User: The target is lysozyme from Enterobacteriaceae: MFRRAIIDPLIKASIPNSERAALYSFAYNVGTGAFARSTLLKKLNAGDQAGACNELKRWTYAGGKQWKGLITRREIEREVCTWGLK

The starting antibody Fv, numbered sequentially along each chain, is: VH: QVQLVQSGAEVKKPGSSVKVSCKASGYSFLFLLISWVRQAPGQGLEYLGYIIPLIGKINYNEKFKGRVTITADKSTSTAYMELSSLRSEDTAVYYCARGDPLPPGGTSLDVWGQGTMVTVSS VL: DVVMTQSPLSLPVTLGQPASISCRSSQSLLDYNGDILLNWFQQRPGQSPRRLIYKASNRDSGVPDRFSGSGSGTDFTLKISRVEAEDVGVYYCMQDLWEPYTFGQGTKLEIK

Model: Every structure and effect on binding here is a computational prediction, not a measurement.

User: Does VH Leu54→His cost us anything in binding?

Model: Yes, predicted binding falls sharply. In CDR-H2, VH Leu54 rests against target Ile76, Glu79 and Trp83, whereas the mutant cannot be placed reliably. Polar histidine probably suits this largely greasy helical patch poorly.

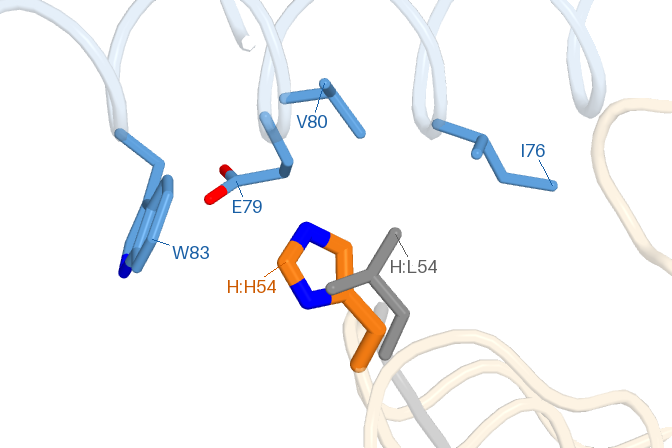
VH Leu54→His beside target Ile76, Glu79, Val80 and Trp83, with the old side chain gray, the new one orange and the target's residues blue. Throughout, dashed lines are the polar contacts of just the one model drawn; the description keeps to bonds found in a majority of the models.

User: Explain briefly how VL Trp98→Glu changes binding.

Model: It leaves predicted binding about as is. VL Trp98 in CDR-L3 lies against target Trp67, while glutamate makes no lasting contact, suggesting this ring is dispensable. VL Tyr32 also trades target Ala62 for Gly69. The starting Fv remains the working design.

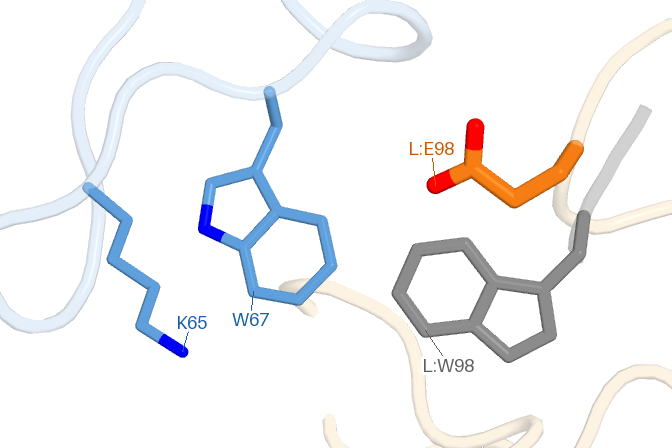
VL Trp98→Glu beside target Lys65 and Trp67.

User: Would you expect VL Tyr32→Thr with VL Trp98→Met to destabilise the complex?

Model: Yes, severe destabilisation is predicted. VL Tyr32 in CDR-L1 hydrogen-bonds to target Asn29 and nestles against Ala62, Trp67 and Leu70; the mutant has no dependable binding position. Since VL position 98 tolerates glutamate, losing tyrosine is the likelier cause, though neither substitution is tested alone.

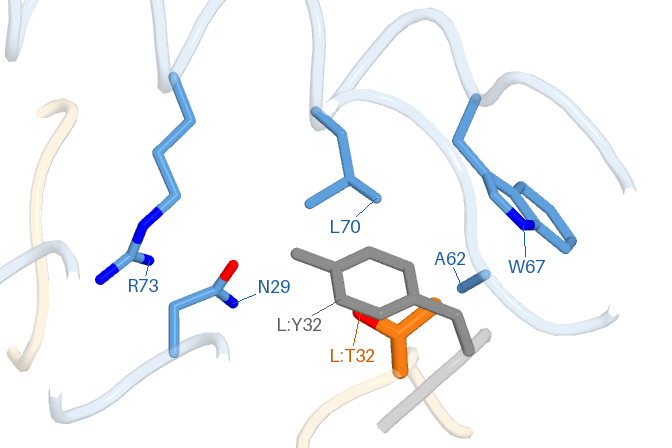
VL Tyr32→Thr among target Asn29, Ala62, Trp67, Leu70 and Arg73.

User: Do VH Ile55→Arg and VL Asp31→Phe cost us any binding?

Model: Yes, a large loss is predicted. VH Ile55 lies along target Glu75, Ile76 and Glu79, and VL Asp31 grazes target Trp67. No convincing complex emerges for the mutant. Either larger side chain might crowd the interface.

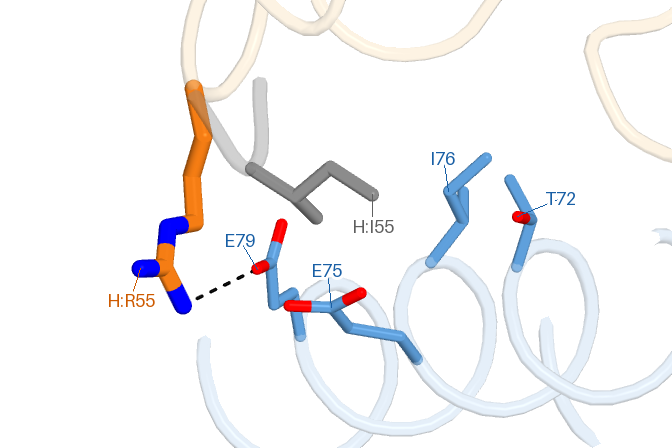
VH Ile55→Arg beside target Thr72, Glu75, Ile76 and Glu79.

User: How do VH Leu54→Val and VL Leu30→Val change binding?

Model: They boost predicted binding, and both enter the working design. VH Val54 keeps target Ile76 and Trp83 but releases Glu79, while VH Phe31 gains target Ile76. VL position 30 skims target Trp67 before and after. A compact hydrophobic residue at VH 54 may let its neighbours settle closer, but the two effects cannot be separated.

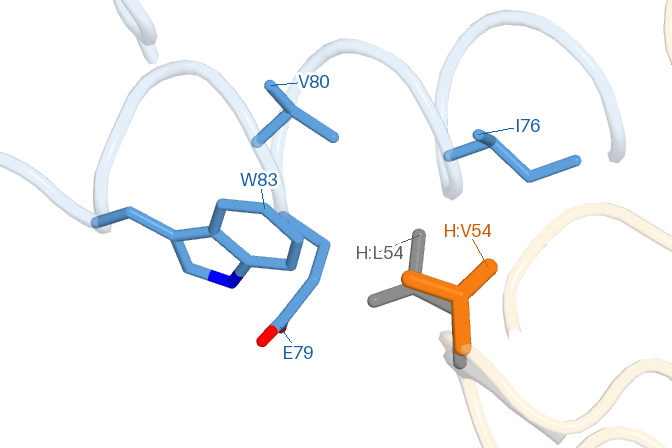
VH Leu54→Val beside target Ile76, Glu79, Val80 and Trp83.

User: Would VH Phe31→Lys with VL Glu99→Ser destabilise the complex?

Model: Yes, it is expected to be less stable. VH Phe31 in CDR-H1 covers target Ile76, Val80 and Trp83; lysine retains only Trp83. Serine removes VL Glu99's salt bridge to target Lys68. VH Leu102 also loses its backbone hydrogen bond to target Arg73, and VL Tyr32 leaves target Ala62. Lost packing and lost charge pairing may both contribute.

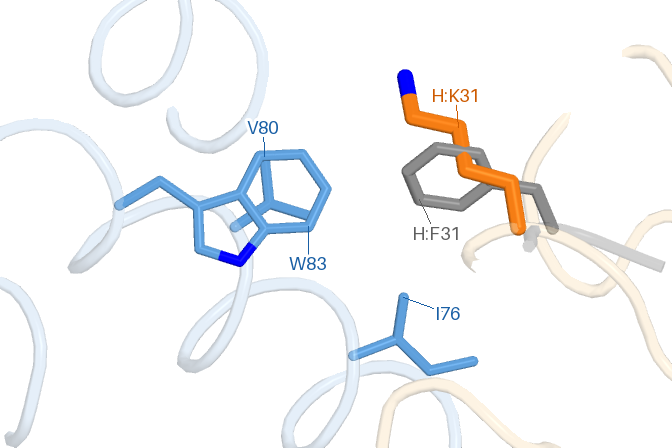
VH Phe31→Lys beside target Ile76, Val80 and Trp83.

User: Is there a binding cost to VH Phe31→Ile with VH Asp100→Asn?

Model: Yes, modelled binding weakens. Isoleucine leaves target Ile76 and only brushes Val80 and Trp83, suggesting that greasiness cannot replace the ring's reach. VH position 100 in CDR-H3 has no lasting contact either way. Despite some new packing elsewhere, the hydrogen bond to target Arg73 disappears, as does VH Lys57's salt bridge to target Glu75.

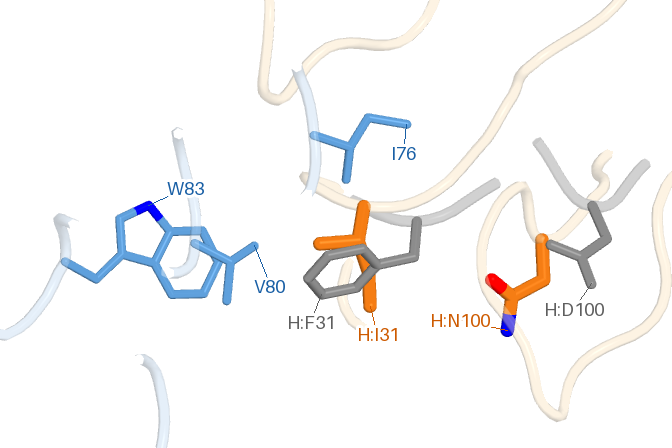
VH Phe31→Ile and VH Asp100→Asn with target Ile76, Val80 and Trp83.

User: How does VL Asp31→Asn change binding?

Model: It improves computed binding and joins the working design. Both side chains only graze target Trp67 from CDR-L1, so contacts do not explain the gain. A neutral amide may be easier than a charge to accommodate beside that ring.

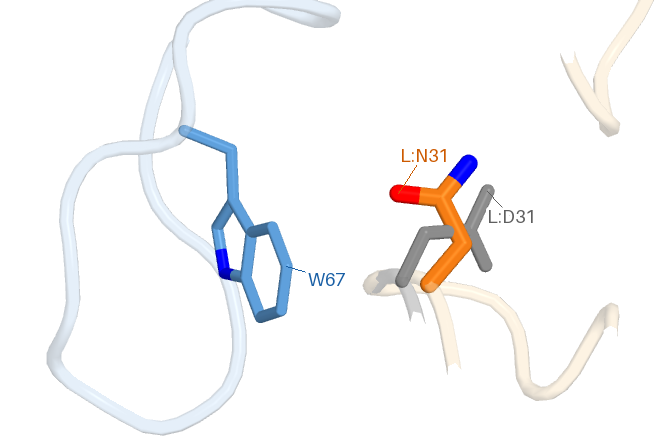
VL Asp31→Asn beside target Trp67.

User: Would you expect VH Gly56→Ser with VH Ser108→Val to destabilise the complex?

Model: Yes, predicted stability drops. Neither position holds a target contact before or after, leaving the cause unclear. Glycine permits unusual backbone angles, so altered loop shape is one possibility.

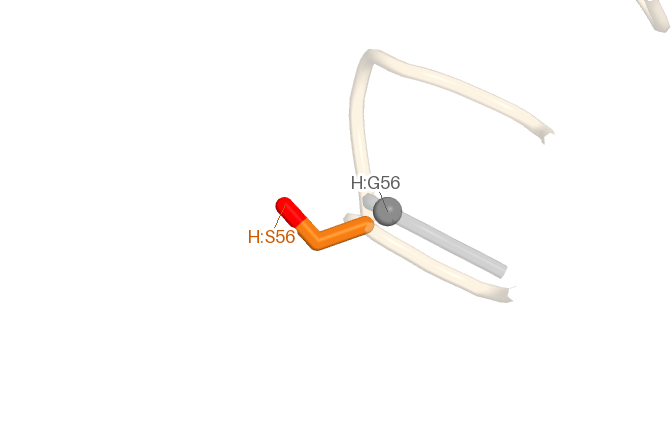
VH Gly56→Ser, with no target residue close enough to draw.

User: Do VH Pro103→Leu and VL Glu99→Asp cost us anything?

Model: No, predicted binding roughly holds, and the working design stays unchanged. Leucine, like proline, merely skims target Arg73 from CDR-H3. Aspartate forms a salt bridge with target Lys68, which VL Glu99 only brushes in the current model, yet the pair brings no clear benefit.

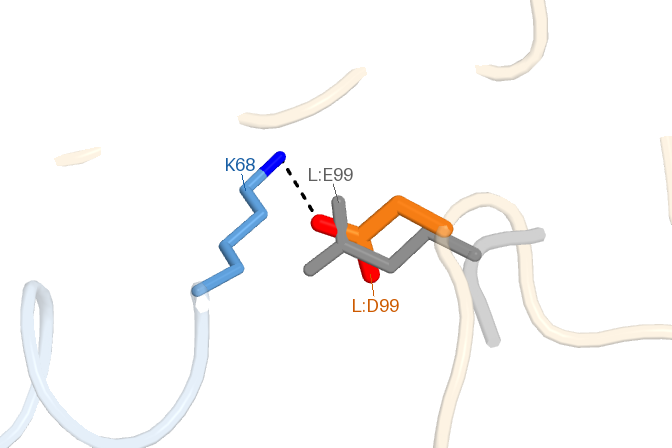
VL Glu99→Asp beside target Lys68.

User: Explain how VH Ser28→Gly with VH Pro103→Asn changes binding.

Model: The pair strengthens predicted binding, and both are carried forward. VH position 28 in CDR-H1 has no persistent contact either way, and asparagine gives up proline's faint touch on target Arg73. Contacts offer no explanation, though either substitution could relax its loop.

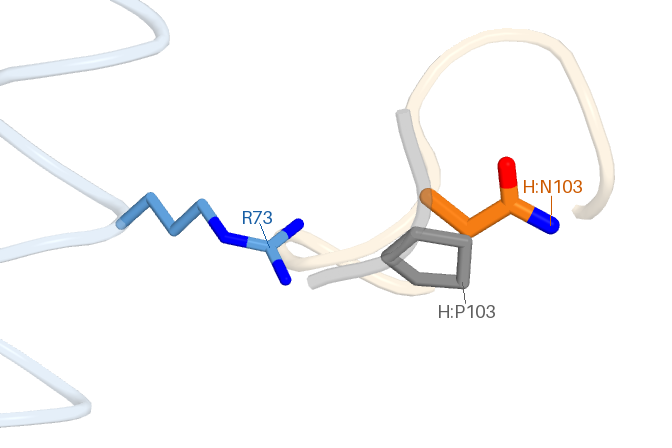
VH Pro103→Asn near target Arg73.

User: Would VH Leu30→Trp with VH Phe31→Tyr destabilise the complex?

Model: Yes, it is predicted to be far less stable. Tryptophan presses on target Trp83, which leucine hardly reaches, but tyrosine loses phenylalanine's hold on target Ile76, Val80 and Trp83. Other contacts with target Trp67, Glu75 and Glu79 also go. The added hydroxyl may be costly to bury, or tryptophan may displace the loop.

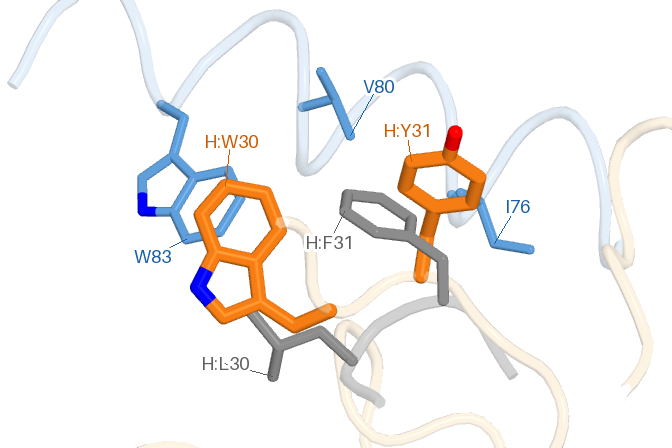
VH Phe31→Tyr and VH Leu30→Trp beside target Ile76, Val80 and Trp83.

User: Does VH Pro101→Gln cost us any binding?

Model: Yes, the computed loss is large. Glutamine still meets target Ile76 as proline does, but neighbouring VH Leu102 loses its hydrogen bond and packing with target Arg73, and the salt bridge to target Glu75 breaks. Proline's rigidity probably holds CDR-H3 in register.

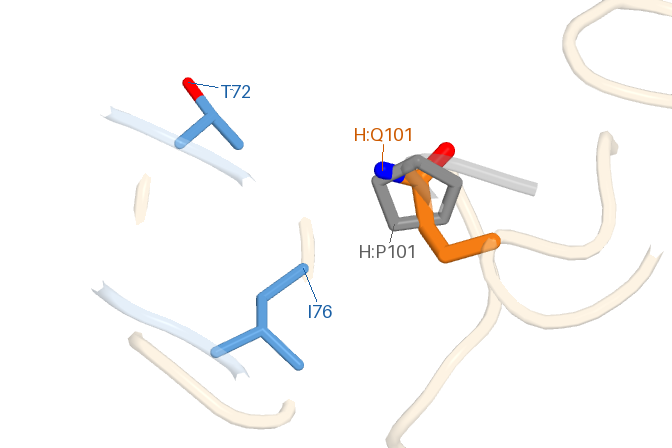
VH Pro101→Gln beside target Thr72 and Ile76.

User: How do VL Asn31→Val and VL Glu99→Leu change binding?

Model: They erode predicted binding severely. Valine sits more snugly against target Trp67 than asparagine, but leucine forfeits the salt bridge to target Lys68, and VH Phe31 slips off target Ile76. The lost charge pair is a plausible contributor, though not an isolated one.

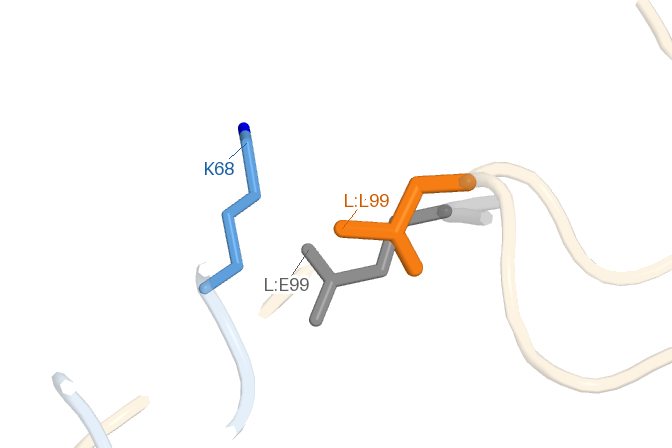
VL Glu99→Leu near target Lys68.

User: Would you expect VH Ile55→Phe to destabilise the complex?

Model: Yes, strong destabilisation is expected. Isoleucine fits against target Glu75, Ile76 and Glu79, while the mutant finds no trustworthy placement. Together with the earlier arginine mutant, this suggests limited room, even for a hydrophobic side chain.

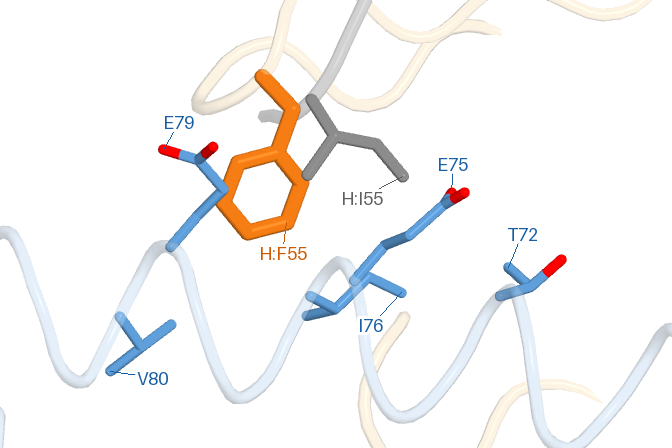
VH Ile55→Phe beside target Thr72, Glu75, Ile76, Glu79 and Val80.

User: Does VH Leu102→Asp cost us anything in binding?

Model: Yes, modelled binding drops steeply. Leucine leans on target Arg73 and Ile76, and its backbone hydrogen-bonds to that arginine; aspartate keeps none of this. VH Pro104 picks up target Arg73, but VH Phe31 and Pro101 both leave target Ile76. Despite the nearby positive charge, this spot appears to need nonpolar bulk.

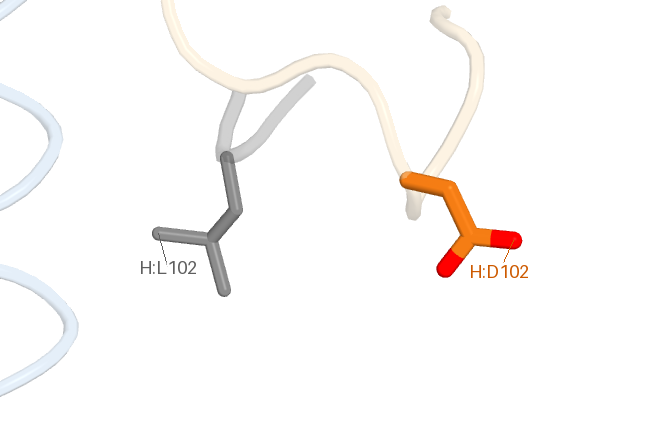
VH Leu102→Asp, with the old binder laid onto the new pose and no target residue close enough to draw.

User: Which design is best overall?

Model: The working design carrying VH Ser28→Gly, Leu54→Val and Pro103→Asn, plus VL Leu30→Val and Asp31→Asn. Its interface is confidently modelled, and its predicted binding is far better than the starting Fv's.

Its sequence is: VH: QVQLVQSGAEVKKPGSSVKVSCKASGYGFLFLLISWVRQAPGQGLEYLGYIIPVIGKINYNEKFKGRVTITADKSTSTAYMELSSLRSEDTAVYYCARGDPLNPGGTSLDVWGQGTMVTVSS VL: DVVMTQSPLSLPVTLGQPASISCRSSQSLVNYNGDILLNWFQQRPGQSPRRLIYKASNRDSGVPDRFSGSGSGTDFTLKISRVEAEDVGVYYCMQDLWEPYTFGQGTKLEIK

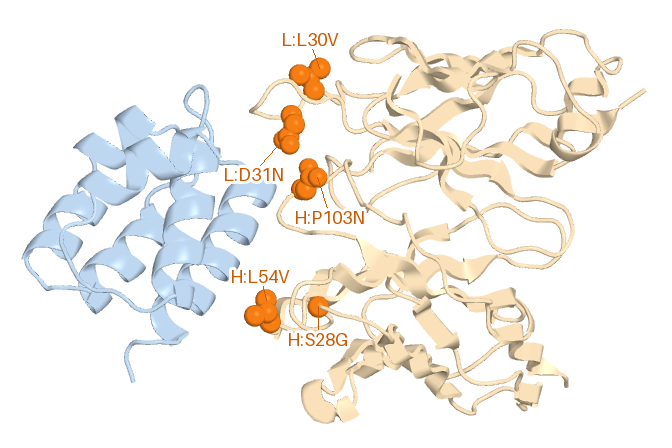
The whole final complex, with the target pale blue, the binder pale orange and side chains that differ from the start as orange spheres.

User: What does this target want from a binder?

Model: The predictions favor closely fitted hydrophobic cover over target Ile76, Val80 and Trp83. That means phenylalanine at VH 31, compact aliphatic residues at VH 54 and 55, rigid proline at VH 101 and leucine at VH 102, alongside the untested VH Ile52. Around target Trp67, they favor aromatic VL Tyr32 and neutral VL Asn31, with the untested VL Leu97 adding packing.

Polar links complete the modelled interface: VH Lys57 to target Thr72 and Glu75, the VH Leu102 backbone to target Arg73, VL Tyr32 to target Asn29, and an acidic VL 99 to target Lys68. VL 98 and VH 103 have room for variation.

The predictions argue against charged or polar side chains on the hydrophobic patch, extra bulk at VH 55 and loosening the loop at VH 101. They also discourage replacing VH Phe31, VL Tyr32 or the acid at VL 99, though that evidence comes only from paired substitutions.